Engineer: The target is a viral Endonuclease V: MTRVNTIDPTLLLDQHLTREYQEITRVSTLARPYTAKDRVPKAYTLGTGHVIFFYDKGEFLRKRCELLYAECIRRGFNVEYKEYRAHPNGMNKDWQPSMSDHLVNLQRLQEKLDMKPDWYRYLREDLNDPHHYENLPLLVRL

The starting nanobody, numbered sequentially, is: QVQLVESGGGLVQPGRSLRLSCAASGYNLERFIMAWYRQAPGKQRELVASINAAGRTDYADSVKGRFTISRDNGKNTVYLQMNSLKPEDTAVYYCNVIGANYWGQGTQVTVSS

Analyst: All structures and binding outcomes here are computed predictions, not laboratory measurements.

Engineer: Take I to V at binder position 33, in CDR1, and A to R at 54, in CDR2. I33 rests against target L139; A54 has no steady partner. True or false: these swaps strengthen binding.

Analyst: True, predicted binding improves, and this mutant becomes the template. V33 only grazes target L138 and L139, while R54 hydrogen-bonds to the target's R141 backbone and lies against L142. Binder D58 gains a salt bridge to R141. Arginine's reach probably helps, though this pair can't separate the swaps.

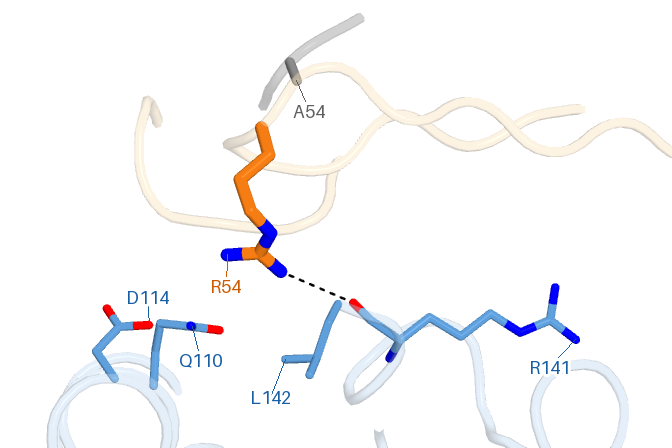
A to R at 54, with the old side chain gray, the new orange, and target Q110, D114, R141 and L142 blue. Each close-up shows one of several predicted models, with close polar atoms joined by dashes; a bond that most other predictions lack is treated as absent in the text.

Engineer: Does R back to A at 54, with I to L at 98 in CDR3, strengthen binding? R54 holds target R141 and L142, and I98 sits against L138 and L139.

Analyst: No, predicted binding gets much weaker. A54 loses the hydrogen bond, and both new residues make only faint contact. Either loosened grip could be responsible.

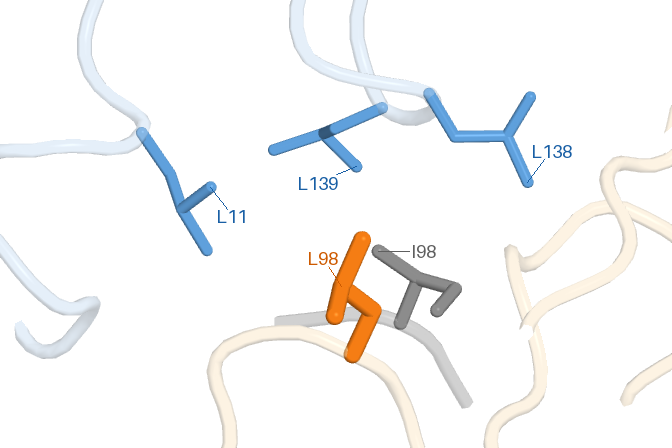
I to L at 98, with target L11, L138 and L139.

Engineer: Is N to S at 28 worth synthesizing for tighter binding? This CDR1 asparagine has no steady target contact.

Analyst: Probably not; predicted binding looks unchanged. Serine finds no partner either, which likely explains it. Binder L29 loses contact with target L103 at no apparent cost.

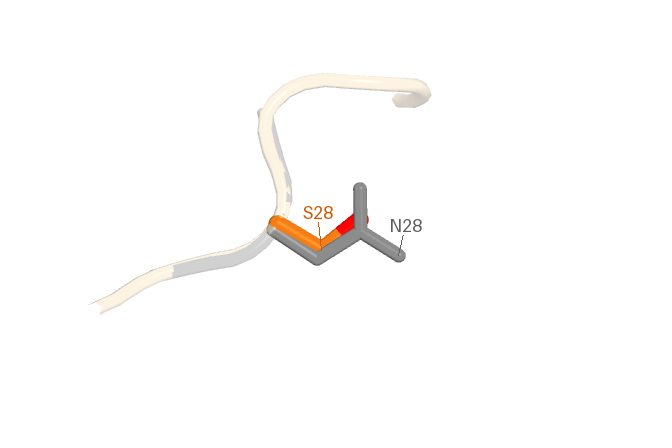
N to S at 28, with no target residue close enough to draw.

Engineer: What does S to K at 50 do? This CDR2 serine brushes target L138.

Analyst: It weakens predicted binding greatly. Lysine presses against L138, but binder D58 loses both that leucine and its salt bridge to target R141. A long, positive side chain may crowd D58 or compete for its charge.

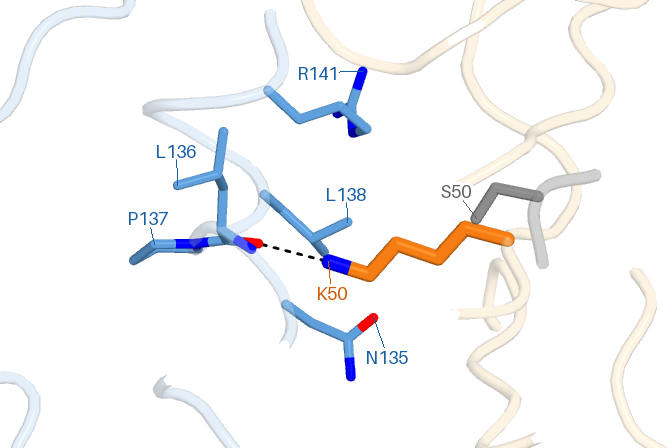
S to K at 50, with target N135, L136, P137, L138 and R141.

Engineer: Would binding be better or worse after Y to F at 27 and R to Y at 56? Y27, in CDR1, touches target L103 and hydrogen-bonds to Q107. R56, in CDR2, hydrogen-bonds to target Y133 and the L142 backbone.

Analyst: Worse, the model predicts. F27 keeps L103 but lacks the hydroxyl for Q107, and Y56 merely skims L138. Lost hydrogen bonds at either site could explain it.

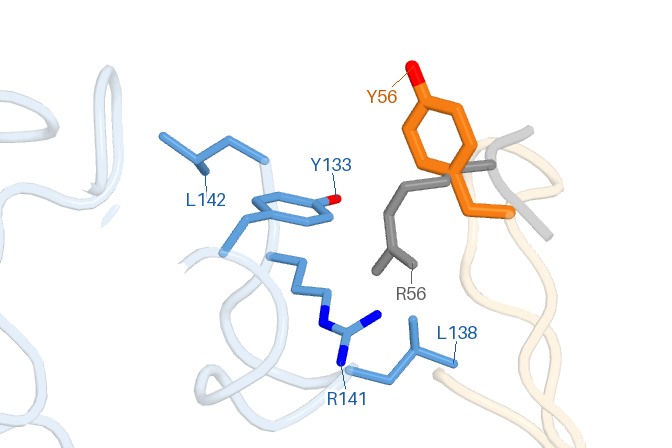
R to Y at 56, with target Y133, L138, R141 and L142.

Engineer: R31, in CDR1, only grazes target Q110. True or false: R to G at 31 strengthens binding.

Analyst: True, predicted binding improves, making this the template. Glycine also grazes Q110, and binder V33 settles against target L139. Shedding a poorly engaged arginine may help, but the contacts explain little.

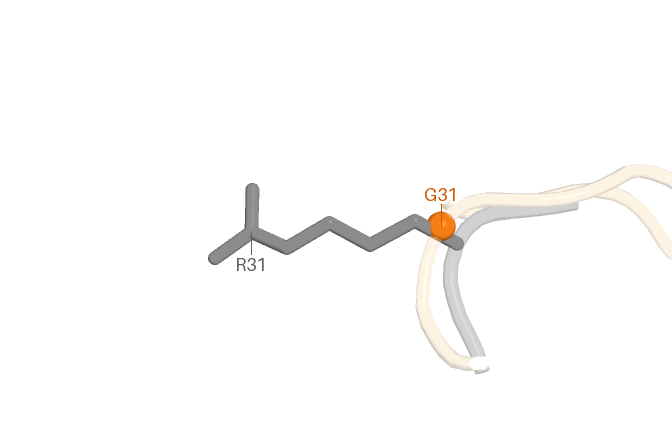
R to G at 31, with no target residue near enough to show.

Engineer: Does G to Y at 31 strengthen binding, starting from that faint Q110 contact?

Analyst: No, predicted binding stays about the same, so glycine stays. Tyrosine leans on target Q107, while binder L29 loses L103. Since a large ring is tolerated, glycine's advantage over arginine is probably not just smallness.

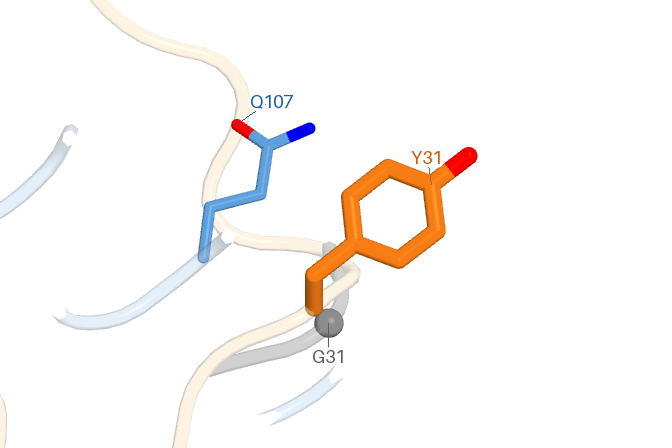
G to Y at 31, with target Q107.

Engineer: Is G to D at 31, with G to N at 99, worth synthesizing? G31 skims target Q110, and G99, in CDR3, lightly meets I7, L11, H102 and L106.

Analyst: No, it is predicted to bind far worse. D31 touches target L103; N99 contacts I7 and L11 and hydrogen-bonds to H102 and the D8 backbone. Yet binder R54 lets go of R141 and L142. The added side chains may push the binder out of position.

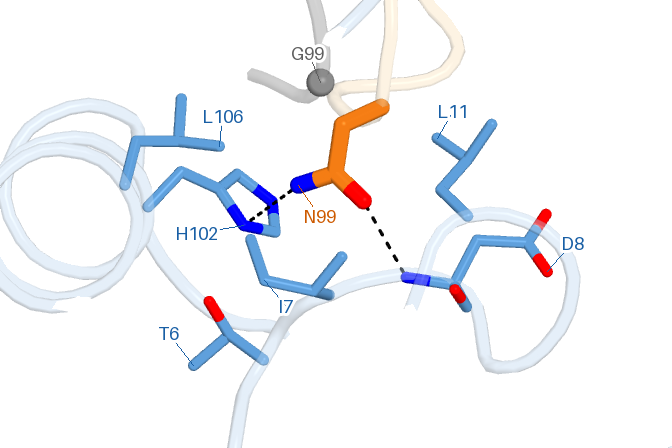
G to N at 99, with target T6, I7, D8, L11, H102 and L106.

Engineer: What do L to I at 29 and F to Y at 32 do? Both CDR1 residues touch target L103, and F32 also meets L106 and Q107.

Analyst: They sharply weaken predicted binding. I29 loses its contact, while Y32 keeps its partners and adds a hydrogen bond to the L103 backbone. Losing position 29's contact was harmless before, so the cause is unclear. Burying a hydroxyl or reshaping the loop might be costly.

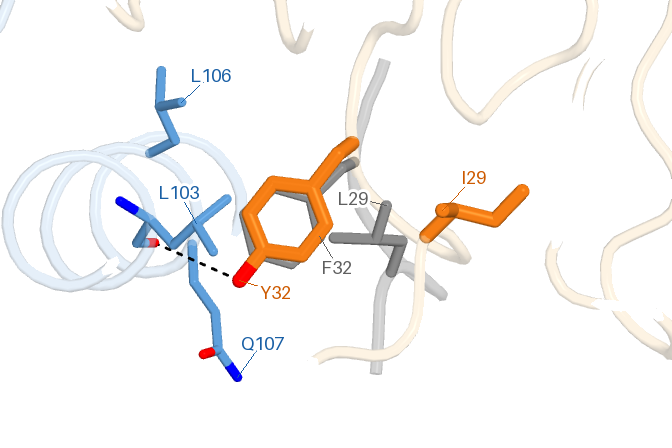
F to Y at 32 and L to I at 29, with target L103, L106 and Q107.

Engineer: Better or worse after V to F at 33 and R to V at 56? V33 nestles against target L138 and L139; R56 holds Y133 and the L142 backbone.

Analyst: Far worse, by prediction, and the model cannot place the binder reliably. Phenylalanine may be too bulky, and valine cannot make arginine's side-chain hydrogen bond.

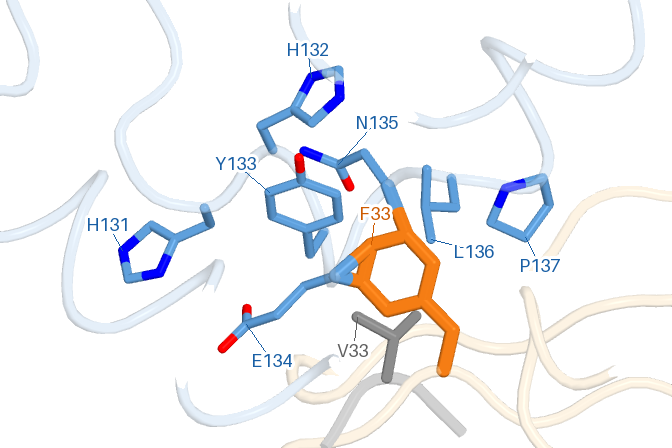
V to F at 33, with target residues H131 through P137.

Engineer: In CDR2, A53 has no steady partner, while R54 now salt-bridges target D114 besides holding R141 and L142. True or false: A to S at 53 with R to A at 54 strengthens binding.

Analyst: False; predicted binding gets much weaker, with no trustworthy docked arrangement. I suspect the missing arginine, although serine could contribute.

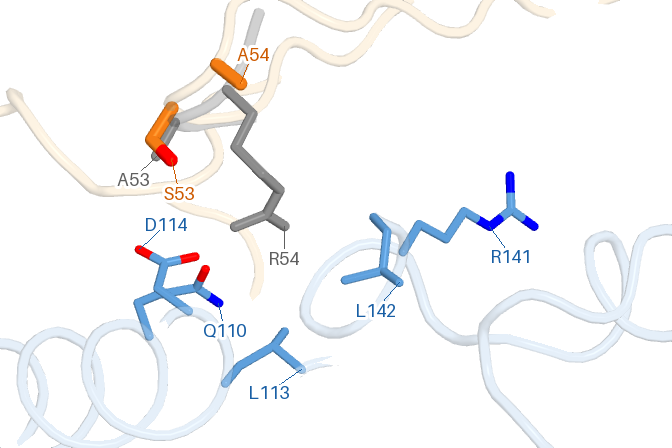
R to A at 54 and A to S at 53, overlaid on the template's pose, with target Q110, L113, D114, R141 and L142.

Engineer: Does R to A at 54 alone, replacing the partner of D114, R141 and L142, strengthen binding?

Analyst: No, predicted binding drops steeply, and the placement is again uncertain. This isolates R54 as crucial to the template, presumably because alanine has neither its charge, its hydrogen-bond donors nor its reach.

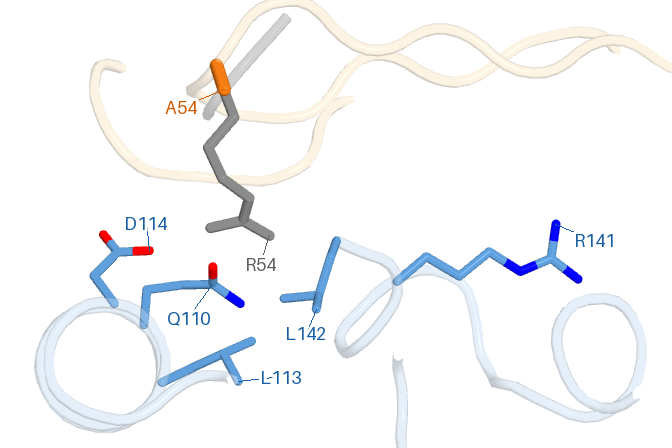
R to A at 54, overlaid on the template's pose, with target Q110, L113, D114, R141 and L142.

Engineer: Is N to S at 28, with I to L at 98, worth synthesizing? N28 has no steady contact, and I98 lies against target L138 and L139.

Analyst: No, it is expected to bind worse. S28 stays unengaged, and L98 keeps both leucines. The serine swap was neutral on an earlier template, so isoleucine's branching may fit better, though the contacts don't show why.

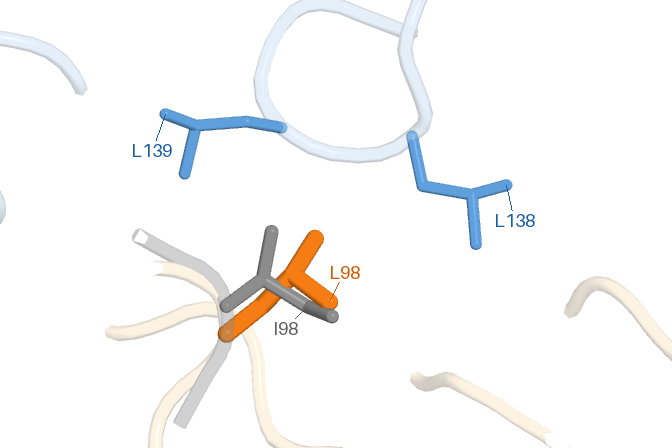
I to L at 98, with target L138 and L139.

Engineer: What do Y to M at 27 and G to F at 99 do? Y27 rests on target L103, and G99 grazes I7, L11, H102 and L106.

Analyst: They weaken predicted binding severely, leaving no dependable model of the complex. Position 99 may lack room, as the asparagine mutant also suggests, but losing the ring at 27 could matter too.

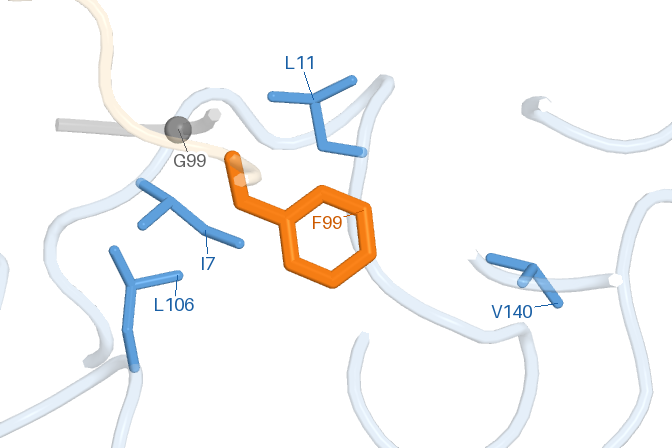
G to F at 99, with target I7, L11, L106 and V140.

Engineer: Better or worse after A to K at 100 and Y to H at 102? Both CDR3 residues touch target M99.

Analyst: Much worse in the prediction, with the binding geometry unresolved. Charged or more polar side chains plausibly suit this greasy methionine poorly, though neither swap is isolated.

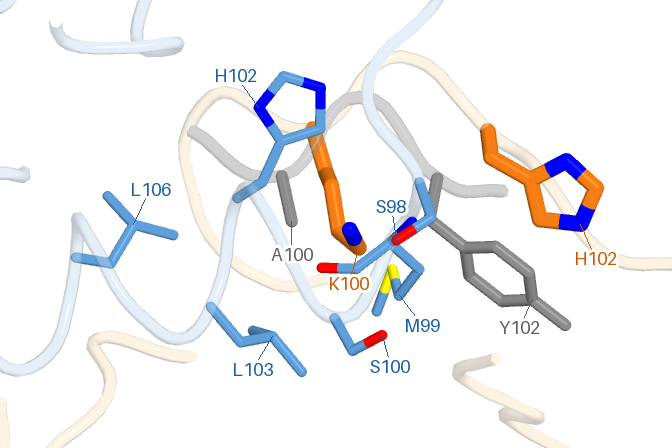
A to K at 100 and Y to H at 102, overlaid on the template's pose, with target S98, M99, S100, H102, L103 and L106.

Engineer: In CDR1, E30 has no steady partner, and F32 contacts target L103, L106 and Q107. True or false: E to S at 30 with F to L at 32 strengthens binding.

Analyst: True, predicted binding improves, and this becomes the template. S30 stays unengaged, and L32 keeps L106 and Q107 but leaves L103. Binder Y27 gains a hydrogen bond to the L103 backbone, and R54 gains one to Q110. The smaller leucine may let the loop settle against the helix, but removing glutamate could also help.

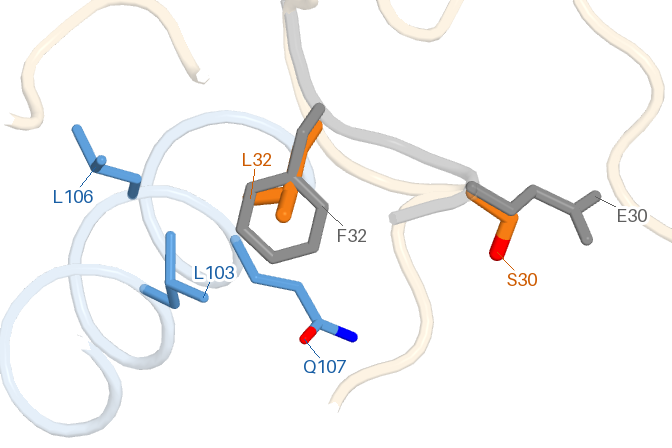
F to L at 32 and E to S at 30, with target L103, L106 and Q107.

Engineer: Does R to S at 56 strengthen binding? R56 lies along target Y133 and hydrogen-bonds to the L142 backbone.

Analyst: No, predicted binding gets far weaker. Serine only brushes L142, and binder D58 loses target L138. Arginine's length and hydrogen bonding together seem important, consistent with the tyrosine and valine mutants.

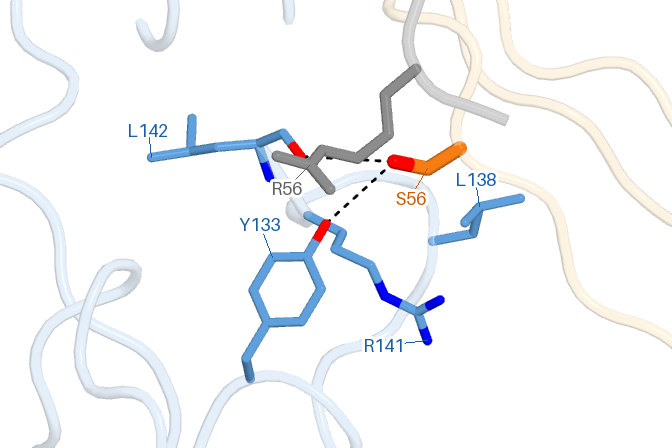
R to S at 56, with target Y133, L138, R141 and L142.

Engineer: Which design comes out best overall?

Analyst: The current template, carrying S30, G31, L32, V33 and R54. It is predicted to bind far better than the start, with a confidently modelled interface: QVQLVESGGGLVQPGRSLRLSCAASGYNLSGLVMAWYRQAPGKQRELVASINARGRTDYADSVKGRFTISRDNGKNTVYLQMNSLKPEDTAVYYCNVIGANYWGQGTQVTVSS

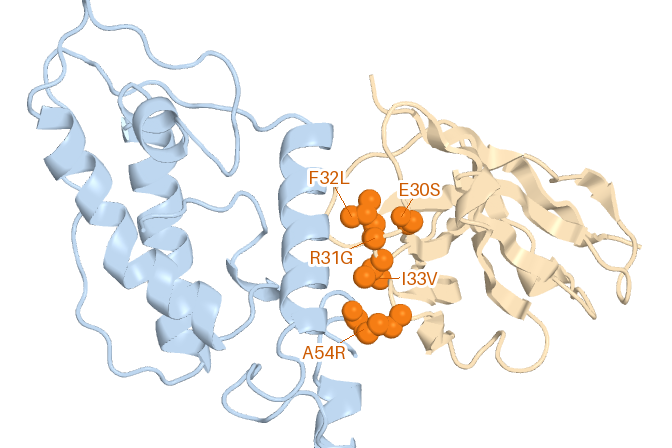
The final complex, with the target pale blue, the binder pale orange and the changed side chains as orange spheres.

Engineer: So what does this target want from a binder?

Analyst: The predictions favor polar anchors around hydrophobic packing. Binder R54 ties together target Q110, D114 and the R141 backbone; R56 holds Y133 and the L142 backbone; D58 pairs its negative charge with R141. The two arginines have the clearest support, from single swaps.

Binder V33, L47 and I98 provide aliphatic cover for target L138 and L139. Along the target's helix, binder Y102 meets M99, L32 meets L106 and Q107, and Y27 offers a ring and hydrogen bonds to L103 and Q107. Position 28 tolerates serine, and 31 accepts glycine or tyrosine.

The predictions argue against shortening either arginine or putting lysine at 50. Less certainly, since these come from paired swaps, they disfavor bulk at 33 or 99, leucine at 98, and added polarity beside target M99.